A phenylalanine on a loop of the target, an FCP1 homology domain-containing protein from Flavobacteriaceae, lies against CDR1 and CDR2 of the starting nanobody, while a nearby arginine meets CDR3. Every structure and binding change here is a prediction model's view of the interface, not a measurement.

Target sequence: MLILLDIDGVMVPAASWKRPEFENDGFPRFSRRAVFSLQKIISETGADILLTTSHKSSYSISEWKKIFSARGFQNLNIKRLNKNINNLNRREEIMKWVNKGNENSFVIIDDDKTLNNLPYNIKSKLVQPSATVGLNDELADSAIKILKSSERIAS

Starting nanobody, numbered sequentially like the target: QVQLQESGGGLVQPGGSLRLSCAASGSSFSIVNTGWYRQDPGKGRELVALISPRGFTMYAGSVKGRFTISRDNAKNTVYLEMSSLKPEDTAVYYCNAQVRRGSGKLQDFWGQGTQVTVSS

Modelled complex:
């Protein structure tokens, strides 16, 4: 099971009037609601993280593990999409990954509007937060349902 | 102390473009983030865009896709490229730098502001 996880507008909501708080490591604090929501998904599914964020290549996997650990996510298995050298939009990056056929059970948690144009069978795996709100408990429940439904189907 | 020098504001027609610059100077500081904020008369400042030293960026929804924040580490300067400008983008634009002092306490420094006016 794999969570295709964005950070901007998901873990770090974009309040239009307020800068996010930064932690001592120089990365933004995750919203408390988003932390609880993501912890719930991981706890109920055992899913690993695949980072899709535009920042994915700015940090090593070891650095990403430290960033998440400092925000309440110990011992995560973290992967990331390949560096976006061809300036693909988010939909194109995700479809490139899907077309390699590496995982049957996944959920996409991402606010990006290009994802509205995903093919139906992939769009049905999308949990799309409002960028100003981020990941919440209702969306966490949807993500858990998607992950568990895909696992049963993929038998 | 950190000093911020803003430039690049002005009058532009709708659909036009501007580039704002924010040059940071001073000693004994570690910048955590740099951002652009804007203020309409009688309102508070709102975040437009920010960038961190490692390249984390964030945009207000109203400017996403039209504005681009960038940094030139060699010049210690942050830029806001504004395109497809609309009358509602009219405001005073302020540069802010949030810095860490040796105790870990964060402190804000503000520029003087630069007027951007989008009018036909």
């Amino acid at each position: 099971m794999l969570i295709l996880l964005d950070i901007d507008g998901v873990m770090v909501p974009a309040a239009s009037w307020k800068r996010p708080e930064f932690e001592n490591d120089g990365f933004p604090r995750f919203s408390r609601r988003a932390v609880f929501s993501l912890q719930k998904i991981i706890s109920e599914t055992g899913a690993d993280i695949l980072l899709t964020t535009s920042h994915k290549s700015s940090y090593s996997i070891s650095e990403w593990k430290k960033i998440f650990s400092a925000r309440g996510f110990q011992n995560l298995n973290i992967k990331r999409l390949n560096k976006n050298i061809n300036n693909l939009n988010r939909r194109e990056e995700i479809m490139k990954w899907v077309n390699k056929g590496n995982e049957n059970s996944f959920v996409i948690i991402d606010d990006d509007k290009t994802l509205n144009n995903l093919p139906y069978n992939i769009k049905s795996k999308l949990v799309q937060p409002s960028a100003t709100v981020g990941l919440n408990d209702e969306l966490a429940d949807s993500a858990i349902k998607i992950l568990k439904s895909s696992e049963r189907i993929a038998s | 102390q950190v000093q911020l020098q803003e430039s690049g504001g002005g009058l532009v027609q709708p659909g036009g473009s501007l580039r704002l610059s924010c040059a940071a100077s001073g000693s004994s500081f570690s910048i955590v983030n740099t951002g652009w904020y804007r203020q309409d008369p009688g309102k508070g400042r709102e975040l437009v865009a920010l960038i961190s030293p490692r390249g984390f960026t964030m945009y207000a929804g109203s400017v996403k896709g039209r504005f681009t924040i960038s940094r030139d580490n060699a010049k210690n300067t942050v830029y806001l490229e504004m395109s497809s400008l609309k009358p509602e983008d009219t405001a005073v634009y302020y540069c802010n730098a949030q810095v860490r002092r040796g105790s870990g306490k964060l402190q804000d420094f503000w520029g003087q502001g630069t007027q951007v006016t989008v009018s036909s």

Binder V32 in CDR1 rests on that phenylalanine, target F22, and L50 in CDR2 touches both F22 and the arginine, R19. What does V32A/L50E do?

The design ranks far lower than the start and is dropped. The model finds no reliable pose, plausibly because alanine covers less of the aromatic ring and glutamate puts a charge against it.

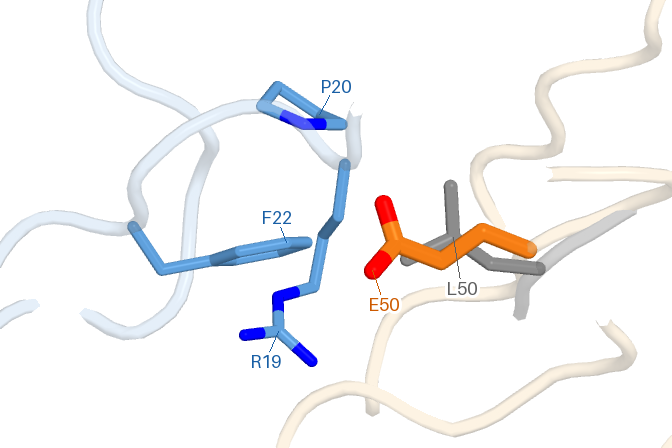
L50E is overlaid on the earlier pose, with the old side chain gray, the new one orange and target R19, P20 and F22 blue. These views use one predicted model apiece and draw its polar contacts as dashes; the description keeps to bonds found in a majority of the models.

Binder F56 lies against target F27, P28 and H55, Q98 leans on target R19, and R100 grazes target E23 and N24. How does F56Y/Q98E/R100K fare?

It ranks lower, so the start remains the working design. Its placement is uncertain, leaving no contacts to show which change is responsible.

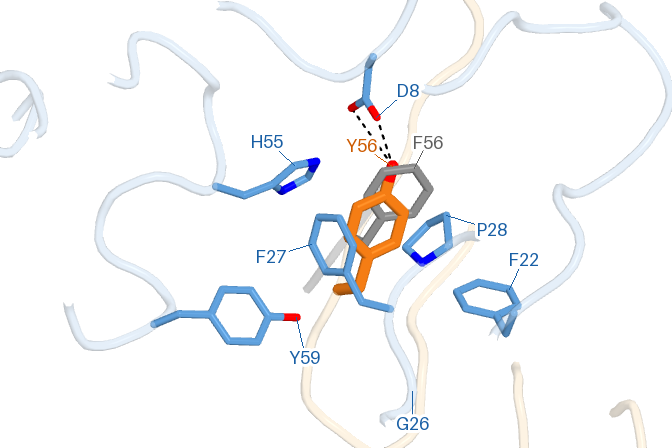
F56Y is shown among target D8, F22, F27, P28 and H55.

What about L50V/F56N/D108T, which alters the leucine on target R19 and F22, the ring on target F27, P28 and H55, and the CDR3 aspartate salt-bridged to R19?

This is predicted to diminish binding greatly and is set aside. No dependable pose emerges; the smaller side chains probably give up nonpolar packing, and threonine cannot form a salt bridge.

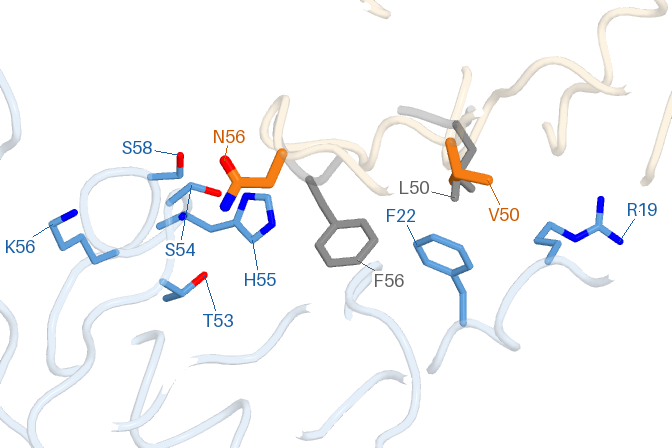
F56N and L50V are overlaid on the earlier pose near target R19, F22 and H55.

What happens with F56Y alone, at the CDR2 position facing target F27, P28 and H55?

It ranks higher and becomes the working design. Y56 keeps those contacts, adds packing on target F22 and D8, and hydrogen-bonds to D8. Tyrosine seems suited to a ring-lined site with a carboxylate within reach of its hydroxyl. The earlier decline with F56Y/Q98E/R100K therefore likely involves the other changes.

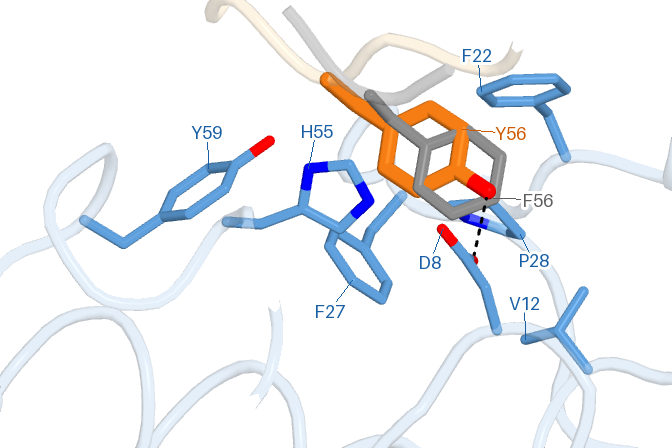
F56Y is shown with target D8, F22, F27, P28 and H55.

Binder N33 touches target F22, while R54 lies along target Y59 and forms a salt bridge with E63. Where does N33V/R54T rank?

It ranks higher, and both changes are carried forward. V33 stays on F22, and both T54 and binder S52 hydrogen-bond to the backbone of target G26. S52 also meets F22, and the Y56 backbone bonds to target Y59, although binder E46 leaves target W17. A nonpolar partner for F22 and a closer fit to the loop may together outweigh the lost salt bridge.

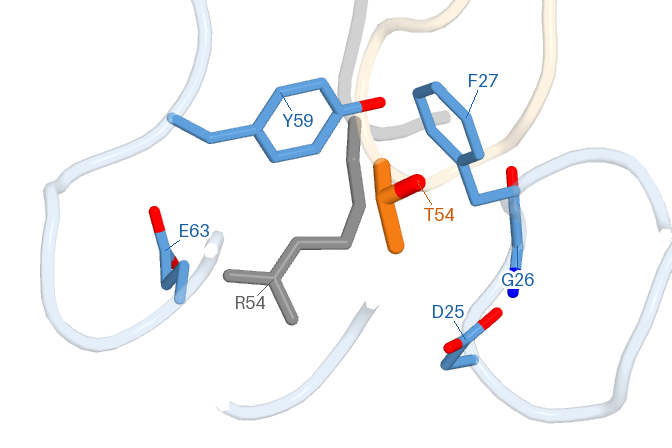
R54T appears beside target G26, Y59 and E63.

Binder S52 now touches target F22 and bonds to G26, while Y56 bonds to target D8 amid the surrounding rings. What follows from S52A/Y56D?

By the model, this design is much less likely to bind, and it is discarded. It has no trustworthy pose. Alanine lacks serine's hydroxyl, and aspartate presumably sacrifices ring packing while bringing a like charge toward D8.

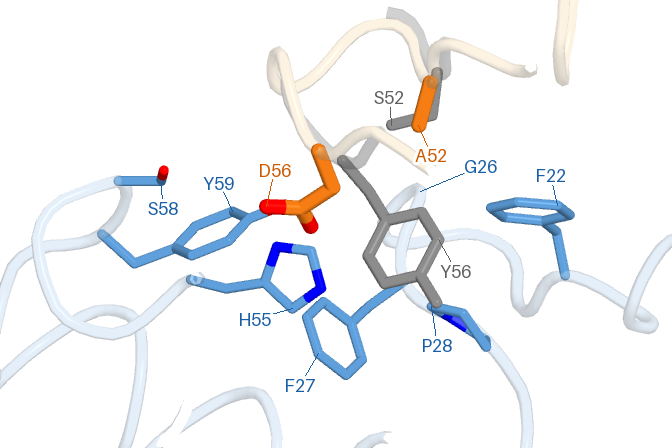
Y56D and S52A are overlaid on the earlier pose near target F22, G26, F27 and H55.

With binder V32 on target F22 and D108 paired with target R19, what is the effect of V32P/D108L?

The design ranks lower and is not kept. The nanobody docks differently, with L108 against target S43, T45 and G46 and P32 making no consistent contact. Losing the charge pair may help release the original pose, though proline could also distort CDR1.

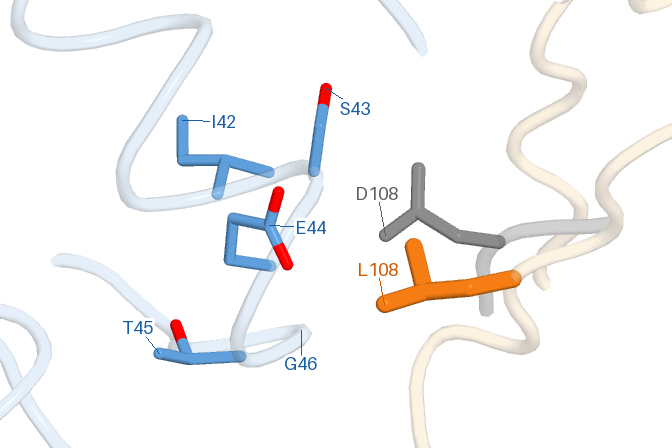
D108L is shown near target S43, T45 and G46, with the old binder overlaid on the new pose.

Binder Y56 sits by target D8, F27 and H55, M58 covers target P20, and Q98 contacts target R19. How does Y56L/M58G/Q98N compare?

It falls far below the working design, which stays. The model cannot place it with confidence. Every change shortens a side chain, so the interface probably loses packing along with the bond to D8.

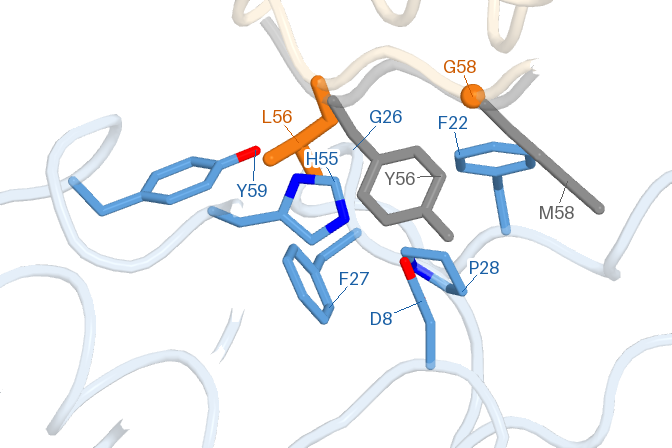
Y56L and M58G are overlaid on the earlier pose near target D8, F27, P28 and H55.

Binder V33 rests on target F22, T54 bonds to target G26, and Q98 lies on target R19. What comes of V33N/T54R/Q98N?

Predicted binding drops sharply, and the changes are dropped. N33 and N98 keep the same partners and R54 regains target E63, but the bonds from S52 to target G26 and from the Y56 backbone to target Y59 disappear. The salt bridge seems a poor trade for that close fit, although Q98N may add to the cost.

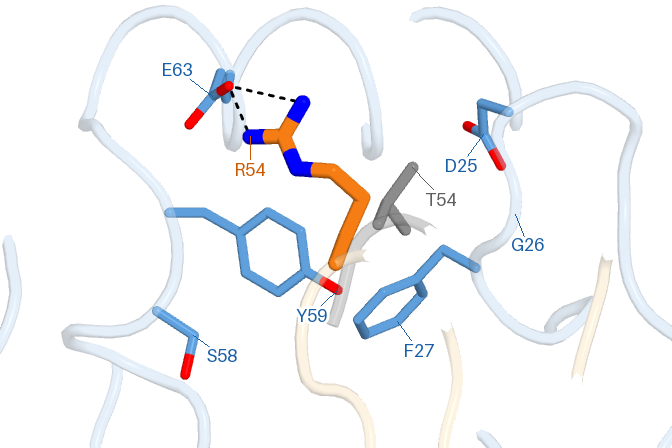
T54R is shown with target G26, Y59 and E63.

What if T54M/M58Y replaces the threonine bonded to target G26 and the methionine on target P20?

The result ranks far lower, leaving the working design in place. M54 lies against target Y59 and bonds to it through its backbone, but loses the G26 bond. Y58 only brushes target A14 and A15, suggesting that a rigid ring cannot reach P20 as flexible methionine does. Neither change is tested alone.

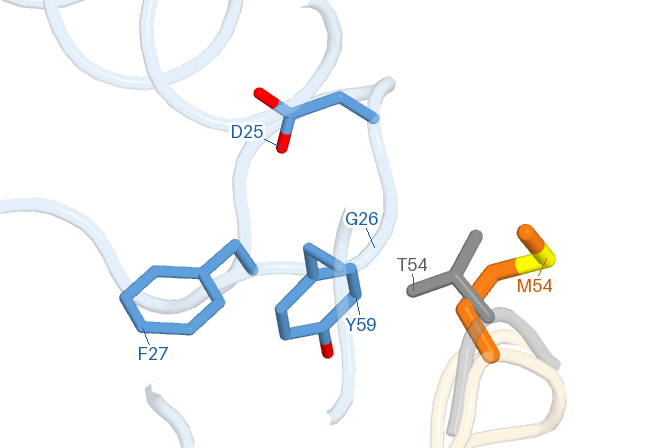
T54M appears with target G26, F27 and Y59.

Binder T54 and Y56 hydrogen-bond to target G26 and D8, respectively. How does restoring the starting residues with T54R/Y56F turn out?

The model rates it much less likely to bind, so T54 and Y56 stay. F56 keeps the ring contacts, R54 pairs with target E63, and the backbones of binder L47 and T57 gain bonds to target S16 and H55. These apparently cannot replace the lost bonds to D8 and G26, including that from binder S52.

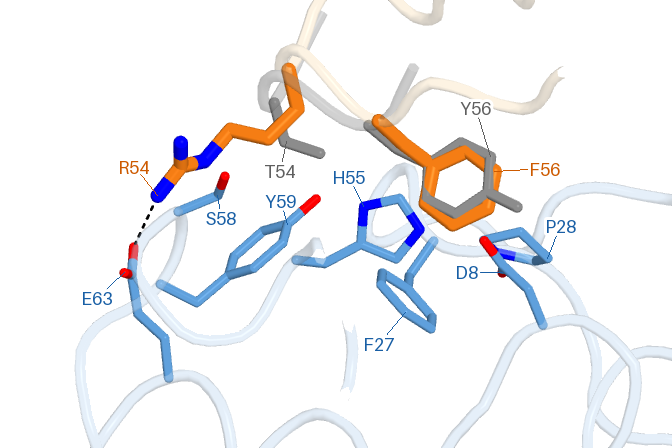
Y56F and T54R are shown among target D8, F27, H55, Y59 and E63.

Binder S52 bonds to target G26, Y56 to target D8, and D108 pairs with target R19. What does the model make of S52A/Y56K/D108G?

It ranks the design far lower, and nothing is kept. No pose is convincing. Lysine could in principle pair with D8, but it lacks a ring, and the other changes remove polar anchors, so the losses probably compound.

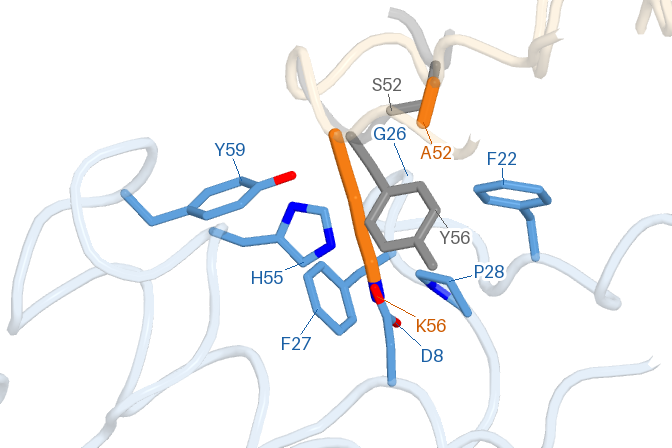
Y56K and S52A are overlaid on the earlier pose near target D8, F22, G26 and H55.

Binder L50 nestles against target R19 and F22, whereas G55 only skims target Y59. How does L50Y/G55E do?

It is predicted to diminish binding severely and is set aside. With the pose unresolved, crowding is only a guess: tyrosine may be too bulky, and the CDR2 turn may need glycine's flexibility.

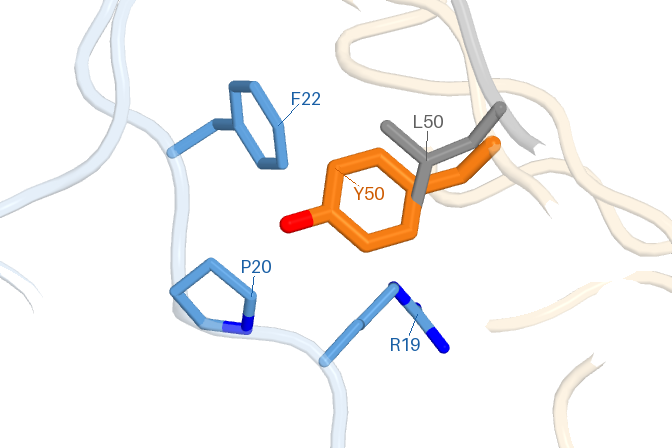
L50Y is shown beside target R19, P20 and F22.

And S52F/G55S, which changes the serine against target F22 and G26 and the glycine at the edge of target Y59?

This ranks far below the working design and is discarded. The model settles on no clear placement. Phenylalanine cannot make serine's hydrogen bond and likely needs more room than the loop allows, while losing glycine may contribute.

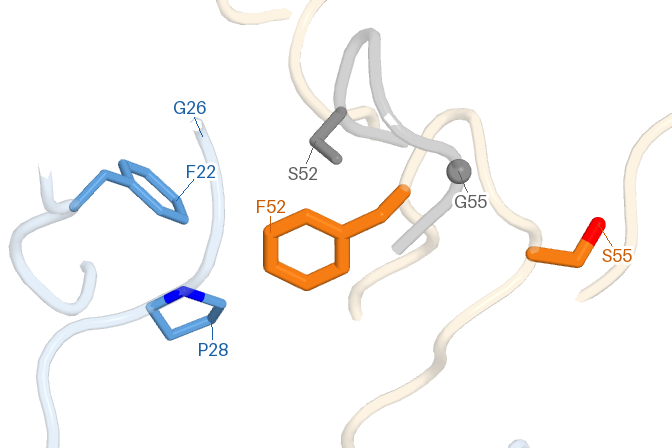
S52F and G55S appear with target F22, G26 and P28.

Binder V32 touches target F22, while P53 and L106 have no lasting contact with the target. What does V32I/P53S/L106R bring?

It is predicted to boost binding and becomes the working design. I32 stays on F22, S53 lightly meets target G26, and R106 in CDR3 hydrogen-bonds to target N24 and the F22 backbone. Binder T54 gains packing on target Y59, while R100 loses a bond to N24. Arginine's long reach to polar groups is a plausible source of the gain, but its share is not isolated.

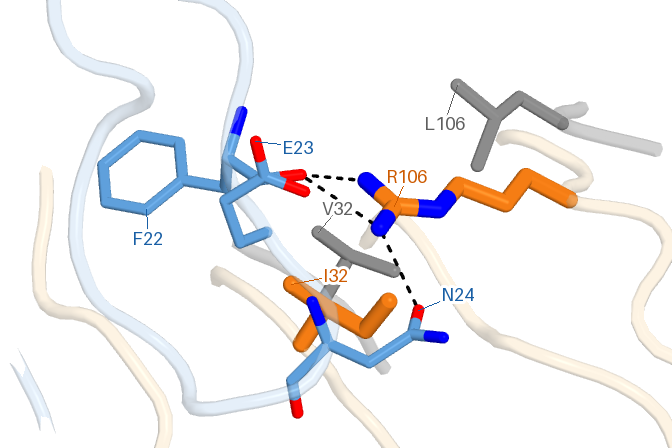
V32I and L106R are shown with target F22, E23 and N24.

Binder T54 now bonds to target G26 and Y59 and leans on the latter's ring, and R100 rests on target N24. Where does T54L/R100K land?

By the model it is more likely to bind, and both changes are kept. K100 still touches N24. L54 gives up the G26 bond but fits against target G26, F27, Y59 and the helix residue I67, with its backbone bonded to Y59. Covering this largely nonpolar patch probably repays the lost bond, though K100 may contribute.

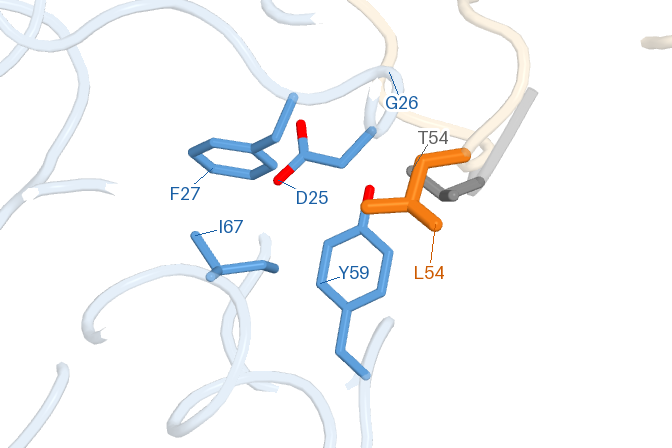
T54L appears among target G26, F27, Y59 and I67.

That design is the best overall, ranking far higher than the start with a confidently predicted interface. It carries V32I/N33V/P53S/R54L/F56Y/R100K/L106R.

Final sequence: QVQLQESGGGLVQPGGSLRLSCAASGSSFSIIVTGWYRQDPGKGRELVALISSLGYTMYAGSVKGRFTISRDNAKNTVYLEMSSLKPEDTAVYYCNAQVKRGSGKRQDFWGQGTQVTVSS

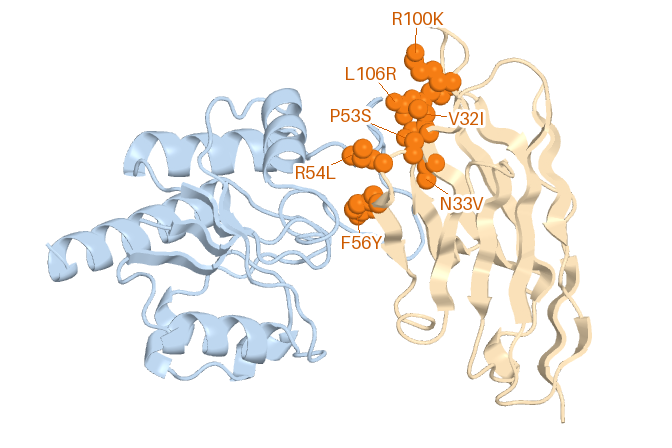
The whole complex shows the target in pale blue and the binder in pale orange, with side chains that differ from the start as orange spheres.

The predictions favor a binder that surrounds target F22 with moderately sized nonpolar side chains at positions 32, 33 and 50. The best-supported single choice is tyrosine at binder position 56, whose ring meets target F22, F27, P28 and H55 while its hydroxyl can reach D8. Nearby, they favor a small hydrogen-bonding serine at 52 for the target G26 backbone, leucine at 54 for target F27, Y59 and I67, and methionine at 58 over target P20. CDR3 supplies polar partners: N96, Q98 and D108 around target R19, and long basic residues at 100 and 106 by target N24.

The model disfavors designs that remove the ring at binder position 56, restore arginine at 54, or replace L50, S52, G55, M58, Q98 or D108. These changes all come in combinations, so each is a caution rather than a separately established rule.